Target, a type II toxin-antitoxin system RelE/ParE family toxin from Maricaulis: MSRPLVQQKAADADLLAAVDYYVLEAGEPVALRFVEAFGAACNHIAEWPETGSSRFGADLGLPGLRHWRIEGFPYAVFYIAHADQIDIWRVLHLGSDIPAWMIDP

Starting binder, a nanobody (VHH): QVQLQESGGGLVQAGGSLRLSCVASGRIFSNNLNVWFRQAPGKERKFVAAIGEVVTLYAESVKGRFTISRDNAKNTVHLQMNSLKPEDTAVYYCHSMNSARGLDYWGKGTQVTVSS

Here is the predicted structure of the unmutated complex.
């Protein structure tokens, strides 16, 4: 059985902000596809947590930090896999200043 | 062909509660995304809440007051609406999608009217 996913408050806020952005700028169909793609990314993370990129972990002092891209969108899910659960930390646009967002959400 | 039917709408005083149901004529798979939208007269349709296999999301305006849930055995999605306000007045639509299975269905909507 895959470990439970625990979505941090900052990840919830990130996700809602992205959804609001897509509803406003691209319409409901695109926003729905974004939510669905986010869910698929989370399913992948739950099944294969070790496949995410660890690119930012050392630079931010967050050992174990990984990310998995949301397919079809310029966002990624940032997470840390623990022995008993997987923490979904942030959902960030890949063109943003990732270090700045991770330090002061 | 899968059809969605909303129920549970009606007239309620501010501060009251309603429980909306959305019943599918076919199977709801665990990885379907089920969404509630609402549309006030003369306004664009707005996202309310979504539930999927690993995701639950609420619009900021309803967070803490509304709860989405899903009973896959009964092919039913619910929206528990508490602490209702006049600005919650709208037609509420349920939506079910699964892009991998080619599923994209809308209900016909149910009216919710909150009097002050």
């Amino acid at each position: 059985m895959s470990r439970p996913l625990v979505q941090q408050k900052a990840a919830d806020a990130d996700l809602l902000a992205a959804v609001d952005y897509y509803v406003l700028e691209a319409g409901e169909p695109v926003a729905l596809r974004f939510v669905e793609a986010f869910g698929a990314a989370c399913n992948h993370i739950a099944e294969w947590p070790e496949t995410g990129s660890s690119r930012f972990g050392a630079d931010l002092g967050l050992p174990g930090l990984r990310h998995w891209r949301i397919e079809g969108f310029p966002y990624a899910v940032f997470y840390i896999a623990h022995a008993d659960q997987i923490d979904i930390w942030r959902v960030l646009h890949l063109g943003s200043d990732i270090p700045a967002w991770m330090i002061d959400p | 062909q899968v059809q969605l039917q909303e129920s549970g709408g009606g007239l309620v005083q501010a501060g009251g509660s309603l429980r909306l149901s959305c019943v599918a004529s076919g199977r709801i798979f665990s990885n379907n995304l089920n969404v509630w939208f609402r549309q006030a007269p003369g306004k664009e349709r707005k996202f309310v809440a979504a539930i999927g296999e690993v995701v639950t999301l609420y619009a900021e305006s309803v967070k803490g007051r509304f709860t989405i849930s899903r009973d896959n055995a009964k092919n039913t999605v619910h929206l528990q609406m508490n602490s209702l306000k006049p600005e919650d007045t709208a037609v509420y639509y349920c939506h079910s999608m699964n892009s991998a299975r080619g599923l994209d269905y809308w209900g016909k909507g149910t009216q919710v009217t909150v009097s002050s």

The site lay on the target's helices, where nonpolar L15, L16, V19, P29, L32, V35 and F38 mingled with G39 and polar D12, E28, R33, E36 and N43. All three CDR loops of the nanobody and part of its framework faced this surface. Residues are numbered sequentially along each chain, not by an antibody convention.

All structures and binding changes were computed from modelled interfaces, and none was measured. Each trial made one replacement in the reference, the best design so far, and was compared with it.

The first trial assessed E53Q in CDR2, and the binder underperformed the reference in predicted binding. The glutamate had formed a hydrogen bond with target N43, whereas the variant could not be placed reliably. Glutamine can also form hydrogen bonds, so the lost charge may have mattered.

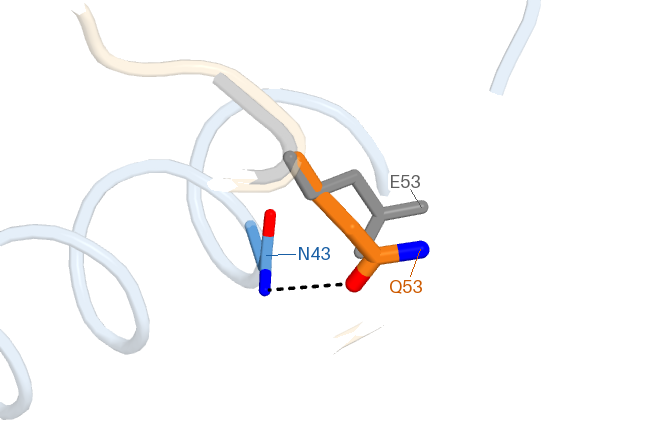
Binder replacement E53Q beside target N43, with the old side chain gray, the new one orange and target residues blue. The close-ups each come from a single predicted structure, whose polar contacts are dashed; the text counts only contacts that most of the models share.

At the same position, E53L reduced predicted binding. Leucine had neither a charge nor a polar group to offer target N43, and the arrangement of the complex was again uncertain.

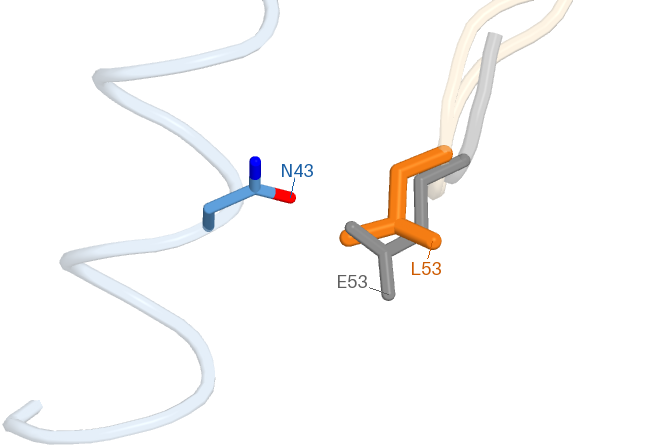
Binder replacement E53L beside target N43.

When L33W was applied to CDR1, modelled binding went down. The leucine had rested against target V35 and E36. No dependable pose emerged with tryptophan, whose broad ring system may have fitted that space poorly.

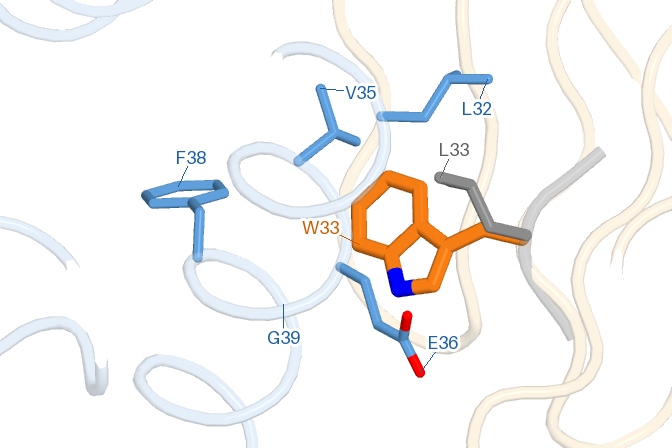
Binder replacement L33W with target L32, V35, E36, F38 and G39.

S99L was examined in CDR3, and computed binding was diminished. The serine had formed hydrogen bonds to target E36 through both its backbone and its side chain. Leucine lacks the hydroxyl, a plausible reason for the loss, although the variant's position was unresolved.

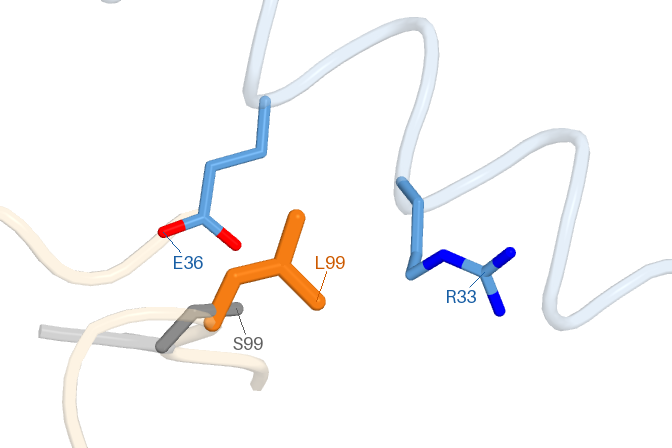
Binder replacement S99L with target R33 and E36.

With M97F in CDR3, the binder far outperformed the reference in the model. Methionine had touched target L32 and E36; phenylalanine kept both and reached P29 and R33. Its flat, rigid ring probably suited a surface built from proline, leucine and the hydrocarbon stems of charged side chains. Binder L33 also gained target L32, binder S99 gained target R33, and binder V54 exchanged target C42 for G39. This design became the reference.

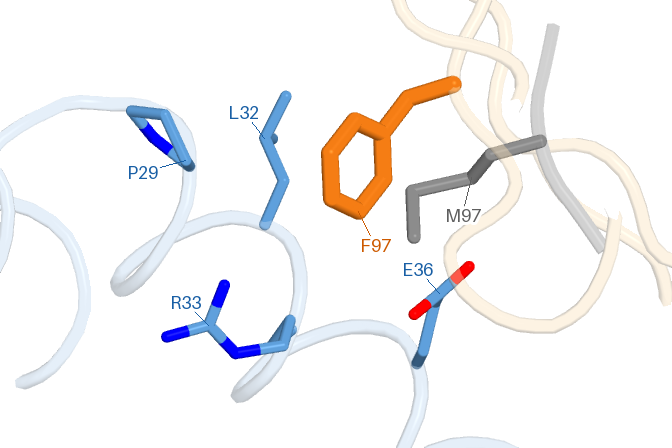
Binder replacement M97F with target P29, L32, R33 and E36.

In this binder, E53F greatly reduced predicted binding and left the pose in doubt. The glutamate now only grazed target N43, so the earlier hydrogen bond could not explain the loss. Like the other replacements here, phenylalanine removed a negative charge, which may have been the common cause.

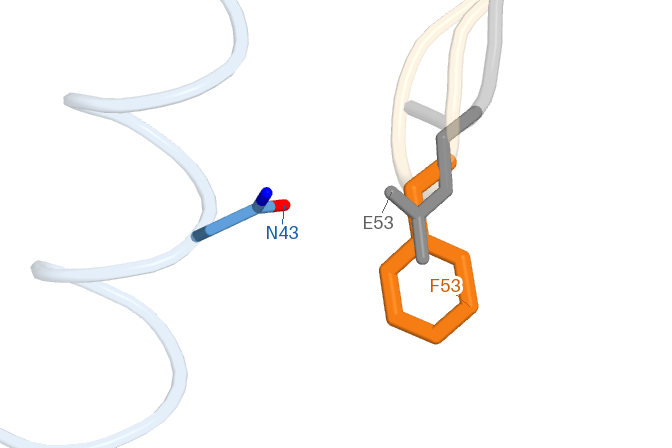
Binder replacement E53F beside target N43.

When V54I was introduced in CDR2, expected binding fell. Valine had lain against target G39 and N43, while isoleucine met L5, C42 and N43. Elsewhere, binder V35 lost target L32, and binder K63 lost a salt bridge to target D12. The extra carbon may have shifted the binder enough to cost these distant contacts.

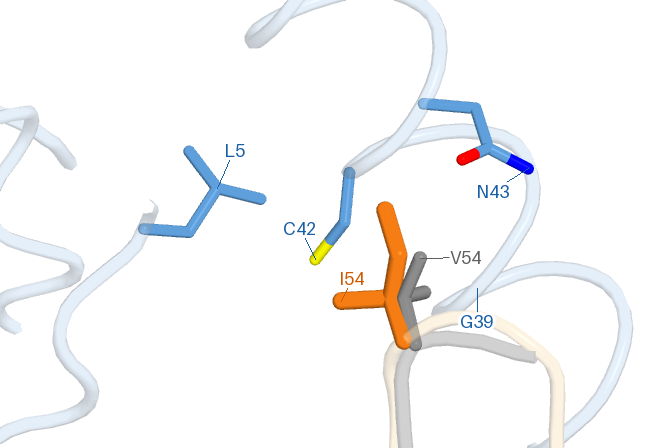
Binder replacement V54I with target L5, G39, C42 and N43.

The next trial examined H95Y in CDR3, and modelled binding was sharply diminished. Tyrosine pressed against target L32, which histidine had only brushed, but framework residue F47 of the binder lost target L16. The larger ring may have made its contact at the expense of the overall fit.

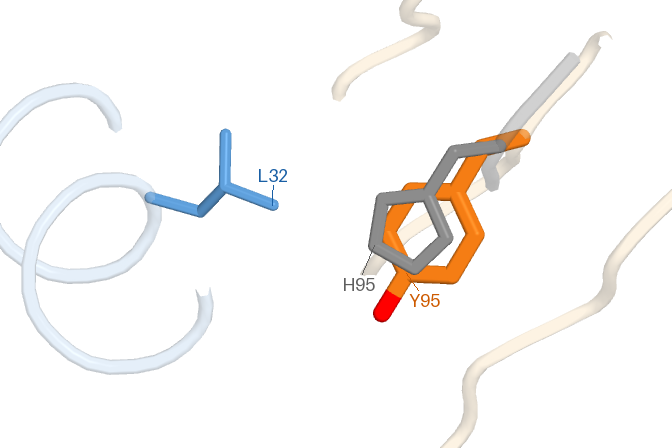
Binder replacement H95Y beside target L32.

Carrying L33G, the binder fell far short of the reference in predicted binding. The leucine had covered target L32, V35 and E36. Glycine left no side chain to fill that space, and the model could not settle on a complex.

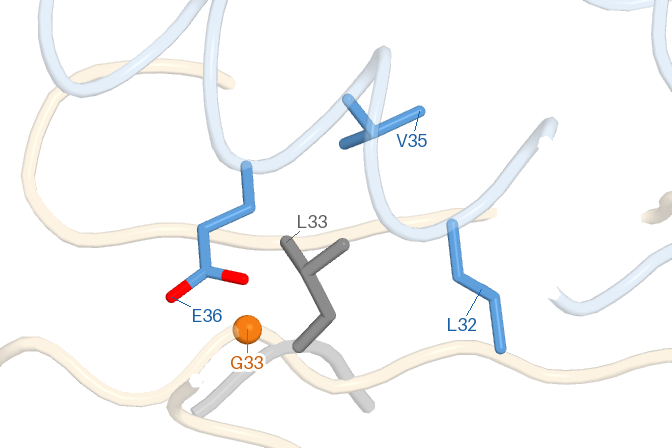
Binder replacement L33G with target L32, V35 and E36.

L33S cut computed binding steeply, with no trustworthy placement of the binder. Small, polar serine was probably a poor substitute for leucine against nonpolar target L32 and V35, even with E36 nearby as a possible hydrogen-bond partner.

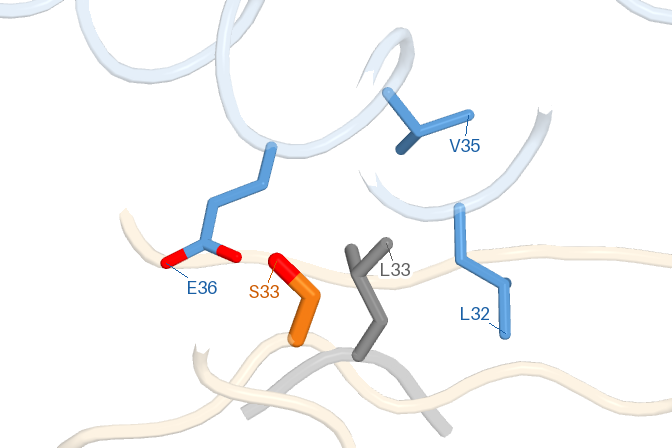
Binder replacement L33S with target L32, V35 and E36.

When F97Y was applied, predicted binding dropped a long way. Tyrosine kept target L32, R33 and E36 but lost P29, and binder S99 lost target R33. New contacts of binder R45 with target E28 and binder F47 with target V19 did not compensate. The added hydroxyl seemed to disturb the seating of the ring.

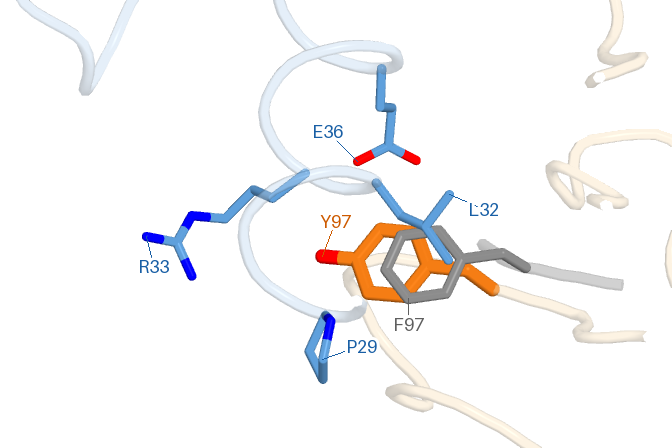
Binder replacement F97Y with target P29, L32, R33 and E36.

V54L was examined next, and expected binding was greatly weakened. The variant's pose was unreliable, so its contacts could not be read. Leucine, like isoleucine, is larger than valine, which suggested limited room against target G39 and N43.

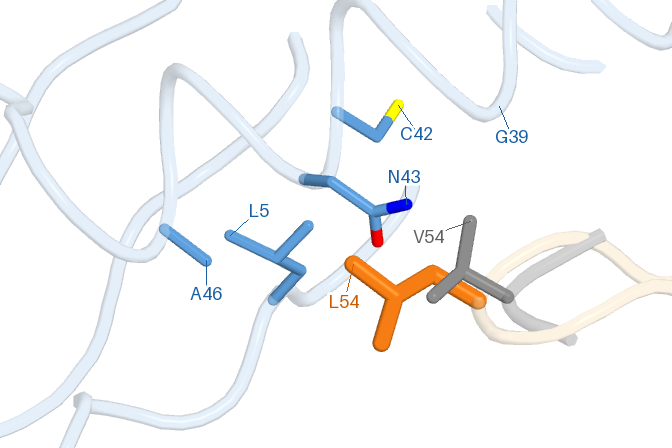
Binder replacement V54L with target L5, G39, C42, N43 and A46.

A trial of V55T in CDR2 left the binder far behind the reference in the model, and its placement uncertain. The valine had nestled against target V35 and F38. Threonine has nearly the same shape but trades a methyl for a hydroxyl, so this patch probably favored a wholly nonpolar partner.

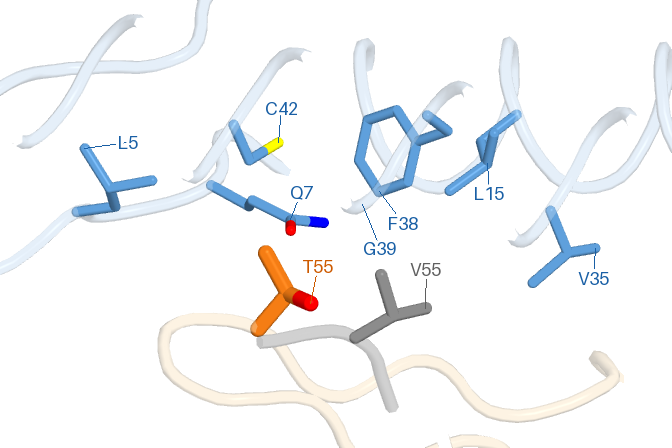
Binder replacement V55T with target L5, Q7, L15, V35, F38, G39 and C42.

In CDR3, D104N greatly reduced predicted binding and yielded no well-defined complex. The aspartate had made only glancing contact with target P29, too little to explain the result. Its charge may have helped to organize the loop.

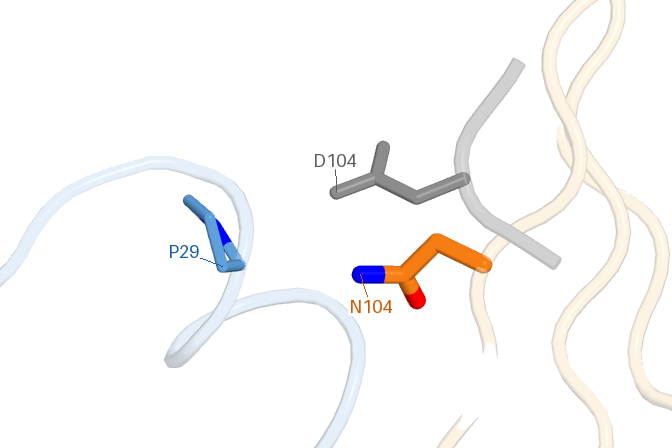
Binder replacement D104N beside target P29.

When L33K was introduced, computed binding went down sharply, and the variant could not be positioned with confidence. Lysine might in principle pair with target E36, but it probably could not reproduce leucine's compact, nonpolar fit against target L32 and V35.

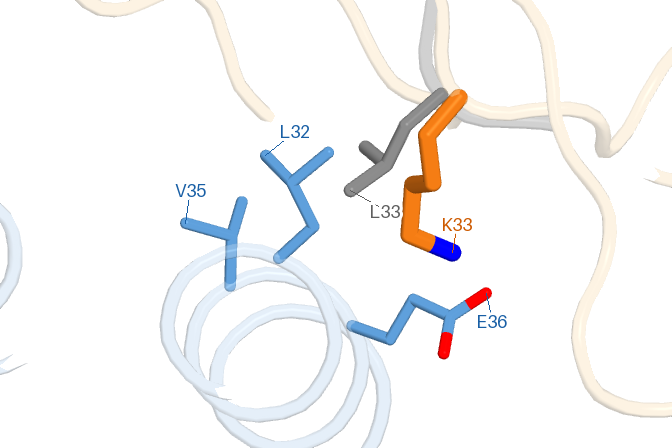
Binder replacement L33K, laid onto the earlier design's pose, with target L32, V35 and E36.

N31D was examined in CDR1, and predicted binding was enhanced. Neither asparagine nor aspartate made a lasting contact with the target, so the contacts did not explain the gain. An effect on loop shape or overall charge was possible. This design, carrying both M97F and N31D, became the reference.

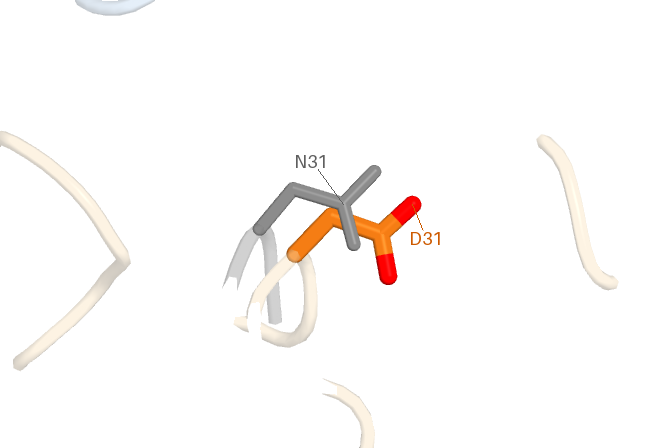
Binder replacement N31D, with no target residue close enough to be drawn.

With F97K, the binder performed far below the reference in modelled binding. Lysine retained target L32, R33 and E36 but missed P29. Binder L33 lost target L32 and binder S99 lost target R33, while binder F37 and H95 gained target L32 and binder R45 gained target E28. A flexible, charged chain was apparently no match for the nonpolar ring.

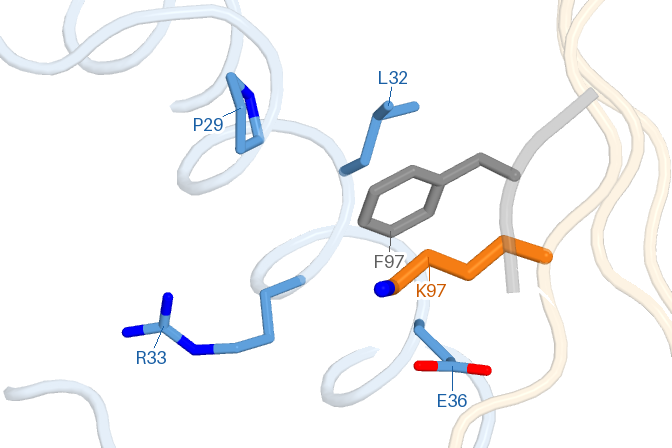
Binder replacement F97K with target P29, L32, R33 and E36.

F97Y, now tried alongside N31D, greatly reduced predicted binding. Tyrosine again touched target L32, R33 and E36 without P29. Binder L33 lost target E36 and binder S99 lost target R33, although binder F37 and H95 gained target L32. Only phenylalanine had reached target P29, suggesting that this contact marked the favorable fit.

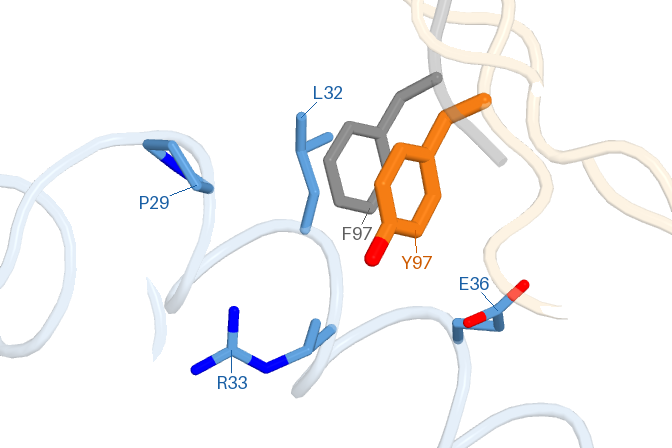
Binder replacement F97Y, in the N31D background, with target P29, L32, R33 and E36.

When L33G was applied to this reference, expected binding fell steeply and the pose was once more unresolved. As before, the likely cause was the loss of leucine's packing against target L32, V35 and E36.

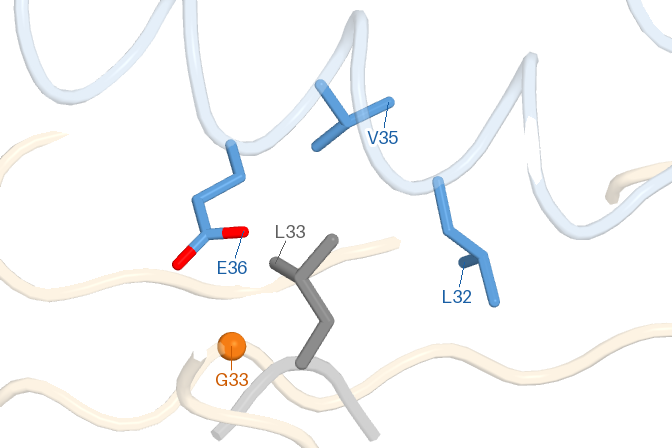
Binder replacement L33G, in the N31D background, with target L32, V35 and E36.

The best design overall carried M97F and N31D. Its predicted binding was far better than that of the starting nanobody, although its modelled interface was only moderately certain.

Final binder: QVQLQESGGGLVQAGGSLRLSCVASGRIFSDNLNVWFRQAPGKERKFVAAIGEVVTLYAESVKGRFTISRDNAKNTVHLQMNSLKPEDTAVYYCHSFNSARGLDYWGKGTQVTVSS

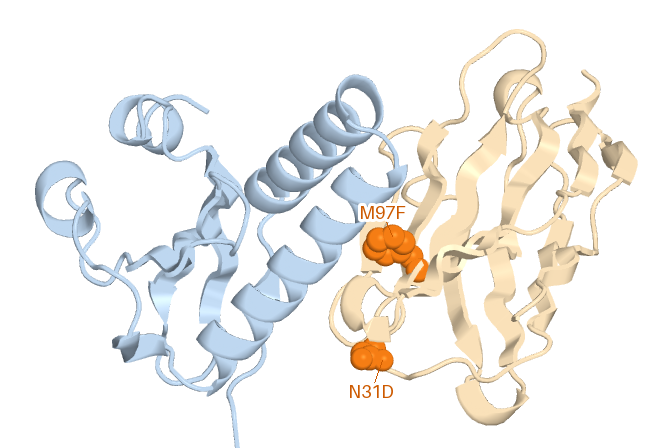
The whole final complex, with the target pale blue, the binder pale orange and the side chains that differ from the start as orange spheres.

The predictions favored closely fitted nonpolar side chains along this target's helices: phenylalanine at binder position 97 against target P29, L32, R33 and E36, and leucine at 33 against target L32, V35 and E36. Valine was preferred at binder positions 54, against target G39 and N43, and 55, against target V35 and F38. Serine at 99 supplied hydrogen bonds to target E36.

Other binder residues completed the interface but were not varied. V35 met target L32, L57 covered target L15, L16 and V19, and F47 touched target L16. F37 lay against target E28, with which R45 formed a salt bridge.

The predictions also favored acidic residues at binder positions 31, 53 and 104, for reasons the contacts left unclear. They disfavored polar groups at 55 and 97, extra bulk at 54 and 95, loss of the hydroxyl at 99, and smaller, larger or charged residues at 33.